# Editing a minibinder against a bacterial DUF427 protein

A tyrosine on one of the target's strands sits at the heart of this site, its backbone and side chain both available to a partner. The target is a bacterial DUF427 domain-containing protein, and the binder is a 94-residue minibinder. All structures here are computed, and each change in binding reflects how a structure prediction model rates the mutant's interface, with nothing measured.

Target sequence: MDNPAPGFSQFPNHRITATRTPSHVRVLAGGREIADSRAAFLVHETRHDPVWYLPPEDVERHVLAPSETRTYCPFKGYASYWTIELPDTRLEDAVWAYLEPYDECRPLTGYFAFYPDRVTIEVDGEPQRPT

Starting binder: QRRRKLRFHAVVDGEEFEATLTFDADDLDSESDEPNVLIELAFGRRVTRLAMNAVAYARLAIRSLGRRGGETARRAAEQLAEQIERELERLRRQ

This is the structural model for those sequences.
């Protein structure tokens, strides 16, 4: 482990678990499917709703425009952001990923996550409620 | 909501560093769903910025910025992190 997260020693009750699941996860933006995966992680994190992280090969990356937005999480690292750009729909900073996460979250490297109030996420055919 | 802006200063190896922490006053003791806490580290002509969800993460964020900037910046970030923590503790006691 060469890049340990500094957050866990400072916040010892903070927990993150990433579980690979064969669930069928689809992401729709503006009525269009932009992701379709059976290899997602479901991530549970203290004081957060669970988040789906999808492998980049299962996402239509050509509709994602890079953003200059960056955020910091002391448990996962730096998040990079993308805007979803479709002919009639622009969803600013709707997608994030950790391109160089801390060791504890290394399995999530490059996996895309989506804000549920900006896209529709379906799991095994069931739309998920935005929170 | 009133945003707070706190400034911190360090000099290491003859180089001046300034950290600025900006946050909504109501978020001093909470974690937001949005990354509305901003920390900046400035030295020379460089300014690096990070957003995060909680003021409590500020000292870890400034250390992270310092590690990306070389040894002098790392040492400055440690001093700034200590200043940040002391000021946040002071504010929480009010």
């Amino acid at each position: 482990m060469d890049n340990p997260a500094p957050g866990f020693s400072q916040f010892p009750n903070h927990r993150i678990t990433a579980t690979r699941t064969p669930s069928h996860v689809r992401v729709l933006a503006g009525g269009r499917e932009i992701a379709d995966s059976r290899a997602a992680f479901l991530v549970h994190e203290t004081r957060h709703d669970p988040v789906w992280y999808l492998p980049p090969e299962d996402v239509e990356r050509h509709v994602l425009a890079p953003s200059e937005t960056r955020t910091y999480c002391p448990f996962k690292g730096y998040a990079s952001y993308w805007t979803i750009e479709l002919p009639d729909t622009r969803l600013e900073d709707a997608v994030w990923a950790y391109l160089e996460p801390y060791d504890e979250c290394r399995p999530l490297t490059g996996y895309f996550a989506f804000y549920p109030d900006r896209v529709t996420i379906e799991v095994d055919g069931e739309p998920q409620r935005p929170t | 909501q009133r945003r707070r802006k706190l400034r911190f200063h360090a000099v290491v190896d003859g180089e001046e560093f300034e950290a600025t922490l900006t946050f909504d006053a109501d978020d001093l003791d909470s974690e937001s769903d949005e990354p509305n806490v901003l920390i900046e580290l400035a030295f020379g002509r460089r300014v690096t910025r990070l957003a995060m969800n909680a003021v409590a993460y500020a000292r870890l964020a400034i250390r992270s910025l310092g590690r990306r900037g070389g040894e002098t910046a790392r040492r400055a970030a440690e001093q700034l992190a200590e200043q940040i923590e002391r000021e946040l503790e002071r504010l929480r006691r009010q």

That tyrosine is the target's Tyr72. The binder's fourth strand pairs with it through the backbone of Ala51, while the first helix lies across the target's Phe11, Tyr72, Pro74, Phe75 and Tyr78. Off to one side, binder Glu31 forms a salt bridge with target Arg47. Each mutant is built on the incumbent, the best design so far, and compared with it.

## N53P

N53P reduces predicted binding. Binder Asn53, in the loop after the fourth strand, has no persistent target contact, and proline only grazes the target's Tyr72. Proline restricts the backbone and removes its amide hydrogen, which may suit this turn poorly. The starting design stays.

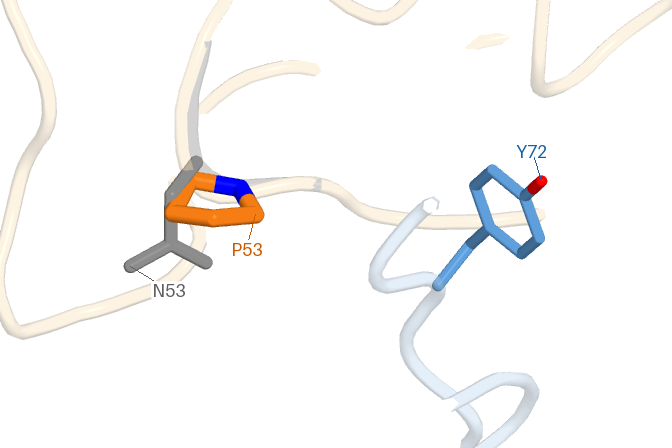
Close-up of N53P with target Tyr72, showing the old side chain in gray, the new one in orange and the target in blue. The close-ups each come from a single predicted structure, whose polar contacts are dashed; some don't hold up in repeat predictions, and the text doesn't count them.

## A61V

With A61V, in the binder's first helix, predicted binding is reduced. Alanine and valine both rest against the target's Tyr72, so the extra methyl groups find no new partner. The likely problem is a branched side chain crowding a close approach between helix and ring.

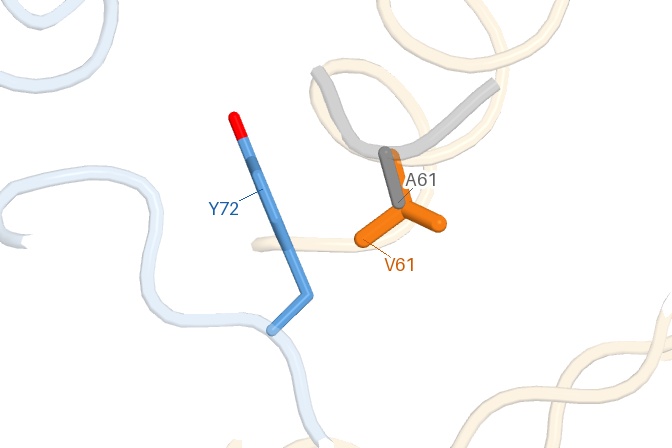
Close-up of A61V with target Tyr72.

## Y57L

Predicted binding is sharply reduced by Y57L. Tyr57, on the same binder helix, nestles against the target's Phe11, Pro74 and Phe75. The leucine mutant cannot be placed reliably, so its contacts are unknown. A broad, flat ring probably covers this aromatic and proline surface in a way that a shorter aliphatic side chain cannot.

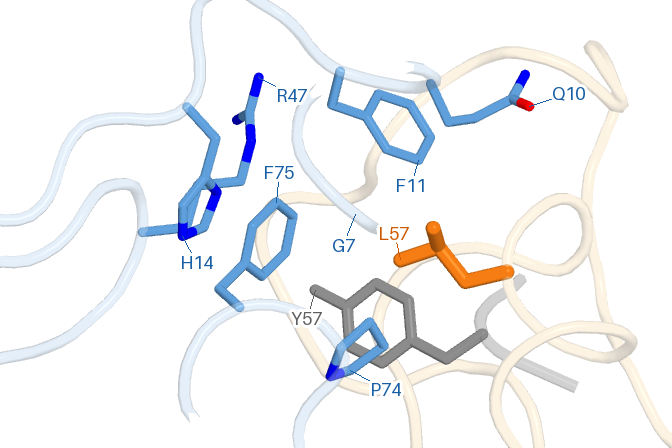
Close-up of Y57L with target residues including Phe11, Pro74 and Phe75.

## A61R

A61R greatly reduces predicted binding. Where the binder's alanine sits against target Tyr72, a long, charged side chain now needs room, and the model settles on no dependable arrangement of the complex. Together with valine, this suggests a tight size limit.

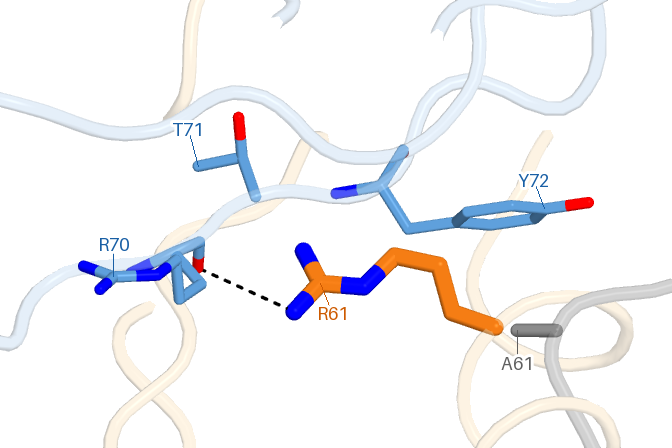
Close-up of A61R with target Arg70, Thr71 and Tyr72.

## A51K

A51K, in the binder's fourth strand, greatly improves predicted binding. Ala51 has backbone hydrogen bonding to the target's Tyr72. Lysine keeps this, extends the backbone pairing to Arg70 and lies against Thr71, while neighbouring binder Leu50 gives up its contact with Tyr72.

No salt bridge appears, so charge is not the obvious explanation. Lysine is more at home in a strand than alanine, and its long hydrocarbon stem can cover a residue on the adjacent strand. Both features plausibly help the two proteins join edge to edge. This mutant becomes the incumbent.

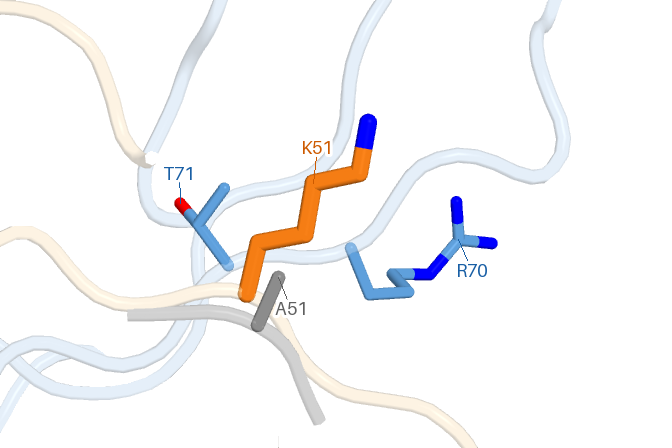
Close-up of A51K with target Arg70 and Thr71.

## R49A

Predicted binding is reduced with R49A. Arg49, on the binder's fourth strand, only brushes target Arg70, and alanine has no lasting contact. The effects spread further: binder Asp33 and Asn53 lose hold of the target's His48, and binder Leu50 shifts from Arg70 to Tyr72. Arginine may therefore matter indirectly, by helping to position the strand and nearby loops.

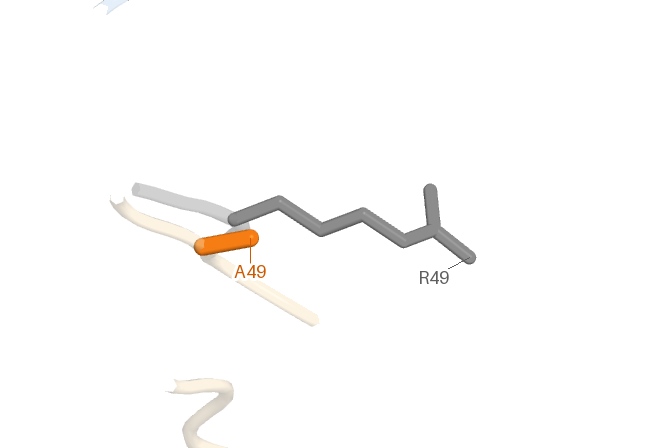
Close-up of R49A, with no target residue near enough to be drawn.

## L60F

L60F leaves predicted binding essentially unchanged. Leu60, in the binder's first helix, touches the target's Pro6, Gln10 and Pro74. Phenylalanine keeps these and also reaches Gly7, Phe11 and Tyr72. There is evidently room for a ring, but a wider footprint brings no clear benefit, and leucine stays.

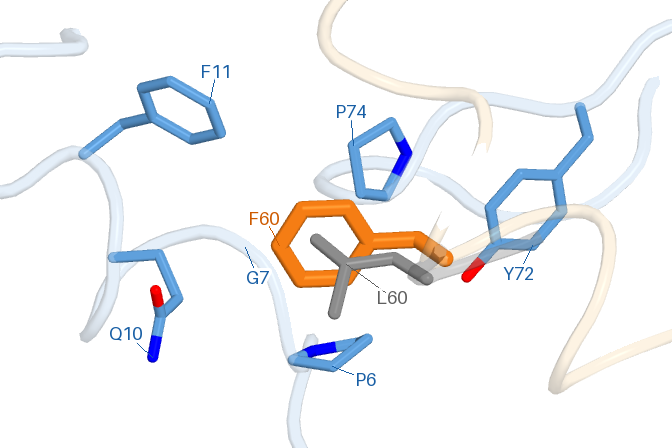
Close-up of L60F with target Pro6, Gly7, Gln10, Phe11, Tyr72 and Pro74.

## K51H

K51H reduces predicted binding. The binder strand still pairs with target Tyr72, but loses the backbone link to Arg70 and the contact with Thr71. Binder Leu50 moves from Arg70 back to Tyr72, and Asn53 leaves target His48. The interface resembles the alanine version again, suggesting that a short, rigid ring cannot support the longer pairing as lysine does.

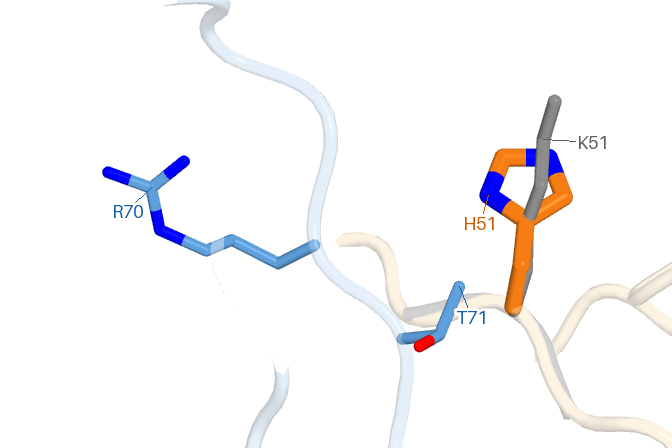
Close-up of K51H with target Arg70 and Thr71.

## A61K

A61K brings a large reduction in predicted binding. The helix loses its small alanine facing target Tyr72 and, as with arginine, no trustworthy bound arrangement emerges. Even uncharged valine does worse than alanine, so bulk is the likely common cause, perhaps compounded here by burying a charge.

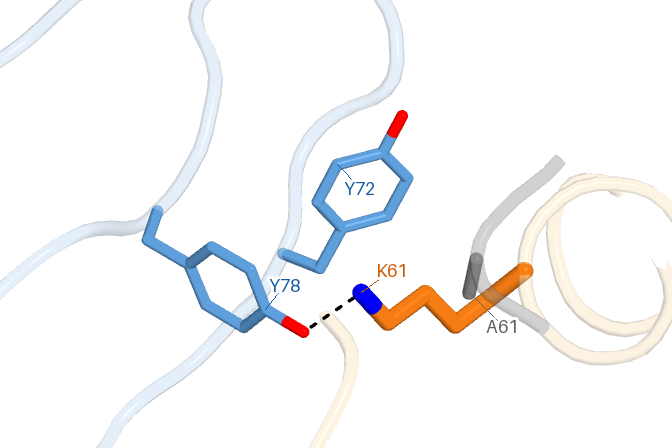
Close-up of A61K with target Tyr72 and Tyr78.

## Y57I

With Y57I, predicted binding is again heavily reduced. Isoleucine on the binder helix still meets the target's Phe11 and Pro74 but no longer reaches Phe75. Binder Asp33 and Asn53 also detach from target His48, while Leu50 regains Tyr72. Since leucine fares poorly too, hydrophobicity alone seems insufficient, and tyrosine's reach and shape probably matter.

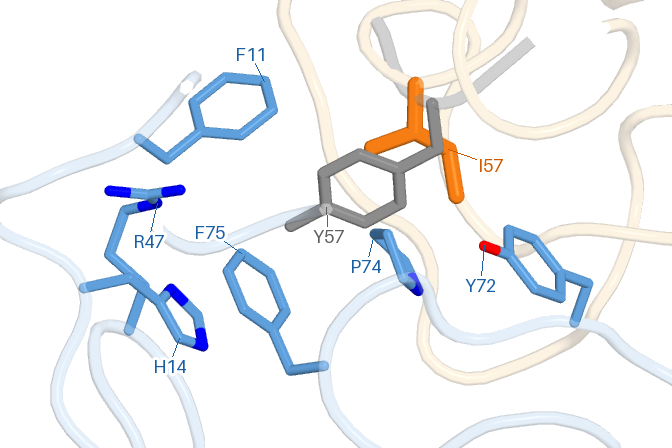
Close-up of Y57I with target residues including Phe11, Pro74 and Phe75.

## L60Y

Predicted binding is reduced by L60Y. Like leucine, tyrosine touches the target's Pro6 and Pro74, and it adds Gly7 and Tyr72. However, it loses Gln10, and binder Ala56 comes away from target Phe11. Phenylalanine is tolerated at this helix position, so the hydroxyl is the likely culprit: it lengthens the side chain and needs a polar partner.

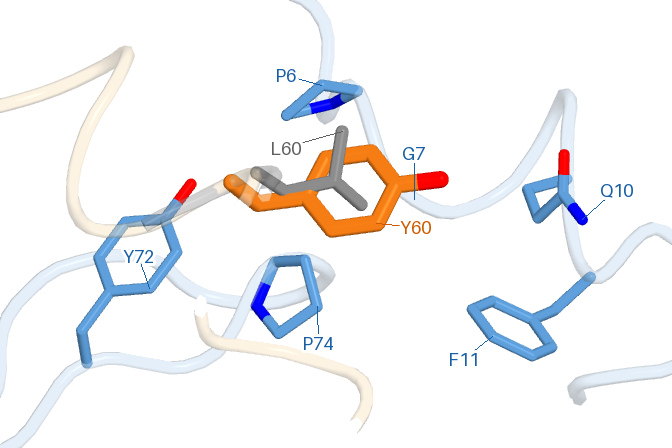
Close-up of L60Y with target Pro6, Gly7, Gln10, Phe11, Tyr72 and Pro74.

## M52L

M52L improves predicted binding. Met52, at the end of the binder's fourth strand, only skims the target's Tyr72, whereas leucine sits firmly against it. Its compact, less flexible side chain probably fits the ring better. Elsewhere, binder Asp33 gains a hydrogen bond to the backbone of target Asp49, and binder Leu60 loses touch with Pro6. The new incumbent carries both A51K and M52L.

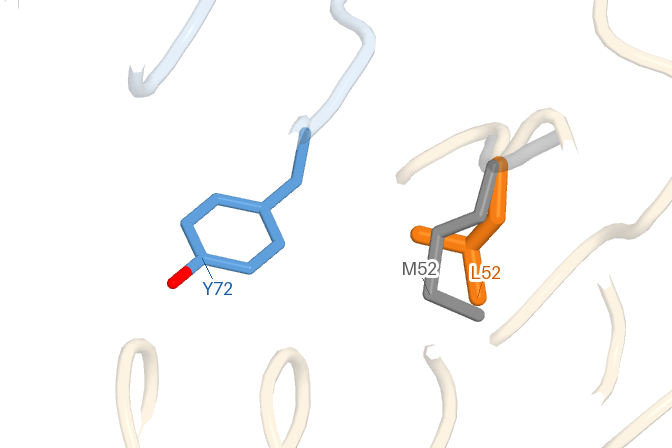
Close-up of M52L with target Tyr72.

## D27E

Predicted binding is about the same with D27E. Neither acid holds a contact with the target from this binder loop. The edit preserves the charge and adds only a methylene, so the lack of effect is unsurprising. Asp27 stays.

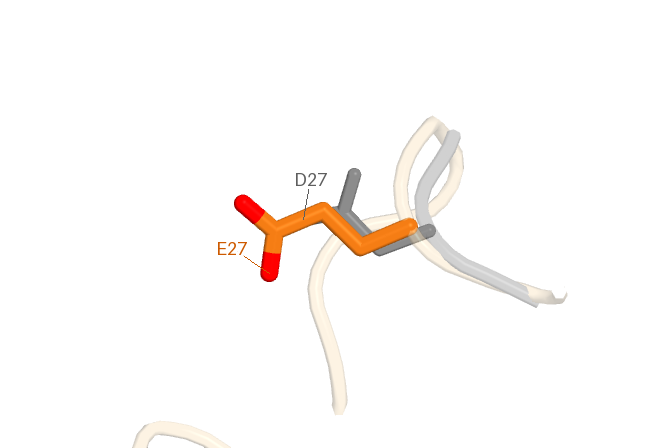
Close-up of D27E, with no target residue within drawing range.

## N53R

N53R leaves predicted binding effectively unchanged. In the incumbent, binder Asn53 leans on the target's His48. Arginine keeps that contact, hydrogen bonds to His48 and forms a salt bridge with Glu45. It also brings its positive charge near target Lys76, and binder Asp33 loses its bond to the Asp49 backbone. Gains and costs may cancel, and the edit is not kept.

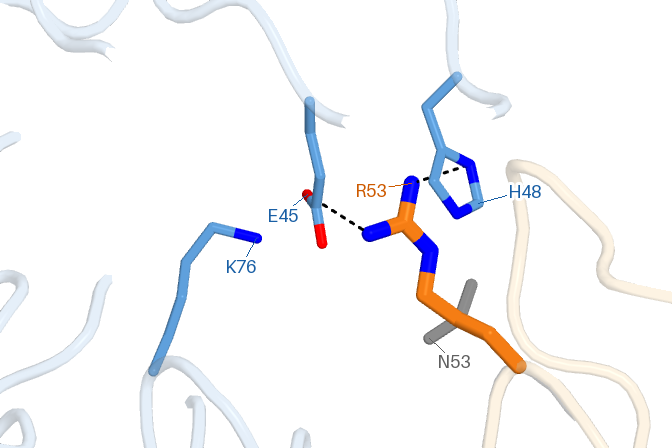
Close-up of N53R with target Glu45, His48 and Lys76.

## R67K

R67K makes no appreciable difference to predicted binding. Arg67, further along the binder's first helix, has only glancing contact with the target's Pro6 and Tyr102, and lysine has none that persists. Those marginal contacts appear to contribute little, and the incumbent stands.

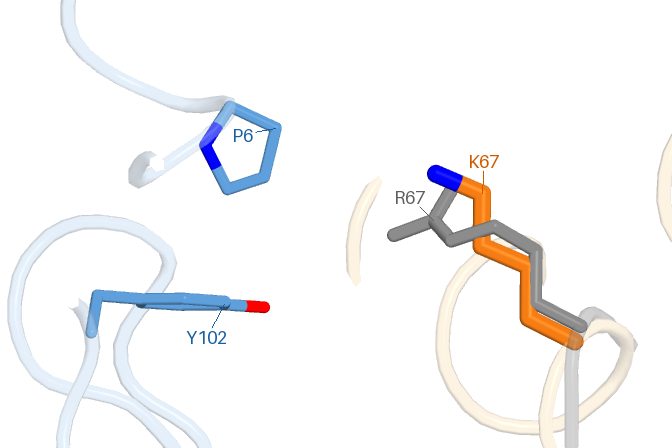
Close-up of R67K with target Pro6 and Tyr102.

## A54S

With A54S, predicted binding holds about level. This binder residue lies in the loop leading into the first helix, and neither alanine nor serine engages the target consistently. The added hydroxyl seems harmless but unused, so alanine remains.

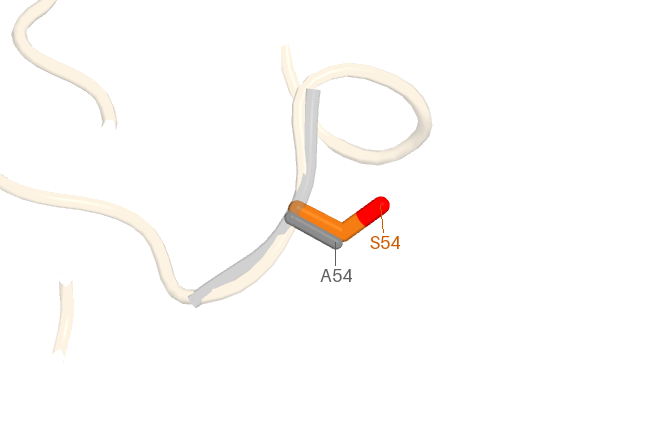
Close-up of A54S, with no target residue close enough to show.

## P35G

P35G reduces predicted binding. Pro35, in the binder's acidic loop, rests on target Thr71, and glycine loses that contact. Binder Asp33 also loses its hydrogen bond to the backbone of target Asp49. Like charges move apart, binder Glu31 from target Glu45 and Asp33 from Asp49, but this does not compensate. Proline probably supplies both a nonpolar surface and the stiffness that holds the loop in place.

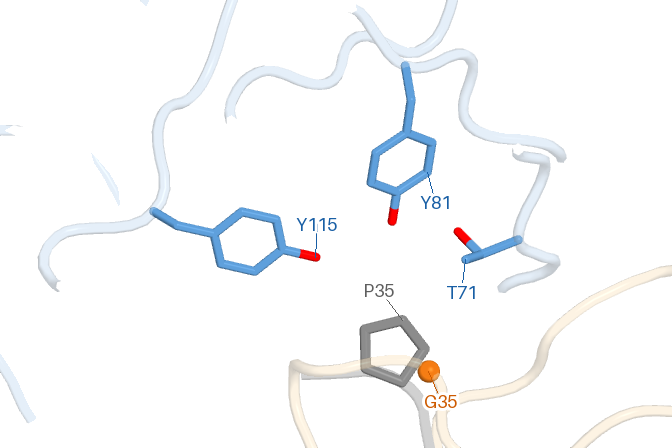
Close-up of P35G with target Thr71, Tyr81 and Tyr115.

## K51S

Predicted binding is reduced with K51S. Serine preserves the binder strand's backbone hydrogen bonds to target Arg70 and Tyr72, and the only contact lost is a distant hydrogen bond from binder Arg59 to target Gln10. The local contacts do not explain the drop. With alanine, histidine and serine all behind lysine, its side chain seems to contribute something beyond backbone pairing, perhaps through length or charge.

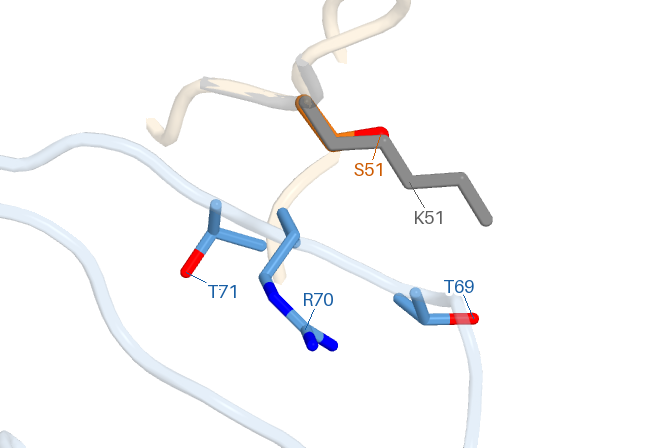
Close-up of K51S with target Thr69, Arg70 and Thr71.

## The resulting design

The best design overall carries A51K and M52L. Its predicted binding is greatly improved over the start, and its interface is modelled with confidence.

Final binder: QRRRKLRFHAVVDGEEFEATLTFDADDLDSESDEPNVLIELAFGRRVTRLKLNAVAYARLAIRSLGRRGGETARRAAEQLAEQIERELERLRRQ

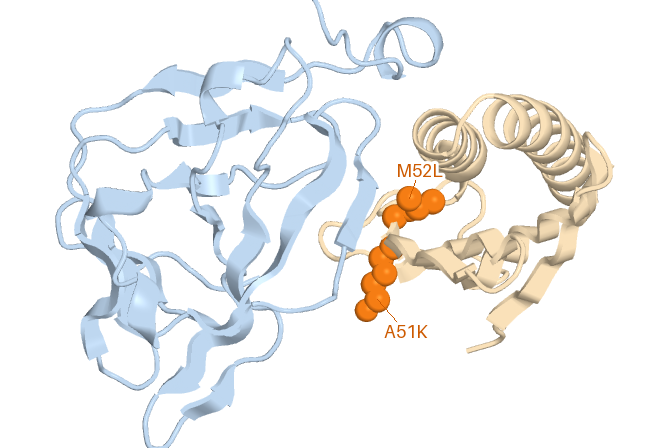
The whole final complex, with the target in pale blue, the binder in pale orange and the side chains that differ from the start as orange spheres.

## What this target wants

The predictions favor a binder strand that pairs with the target's backbone at Arg70 and Tyr72. Lysine is the best residue tried at binder position 51, and leucine at 52 fits against Tyr72 better than methionine. Arg49 is worth keeping despite its slight direct contact.

On the binder helix, they favor tyrosine at 57 to span the target's Phe11, Pro74 and Phe75, and a tiny alanine at 61 opposite Tyr72. Position 60 accepts a nonpolar leucine or phenylalanine. In the acidic loop, Pro35 is preferred against target Thr71. Binder Glu31 and Glu34 form modelled salt bridges with target Arg47 and Arg118, though neither is tested by an edit.

The models most strongly disfavor aliphatic replacements for Tyr57 and long, charged residues at 61. They also count against valine at 61, tyrosine at 60, proline at 53, glycine at 35 and shorter side chains at 51. Conservative edits at 27, 54 and 67 change little, and extra contacts, as with Phe60 or Arg53, do not by themselves improve predicted binding.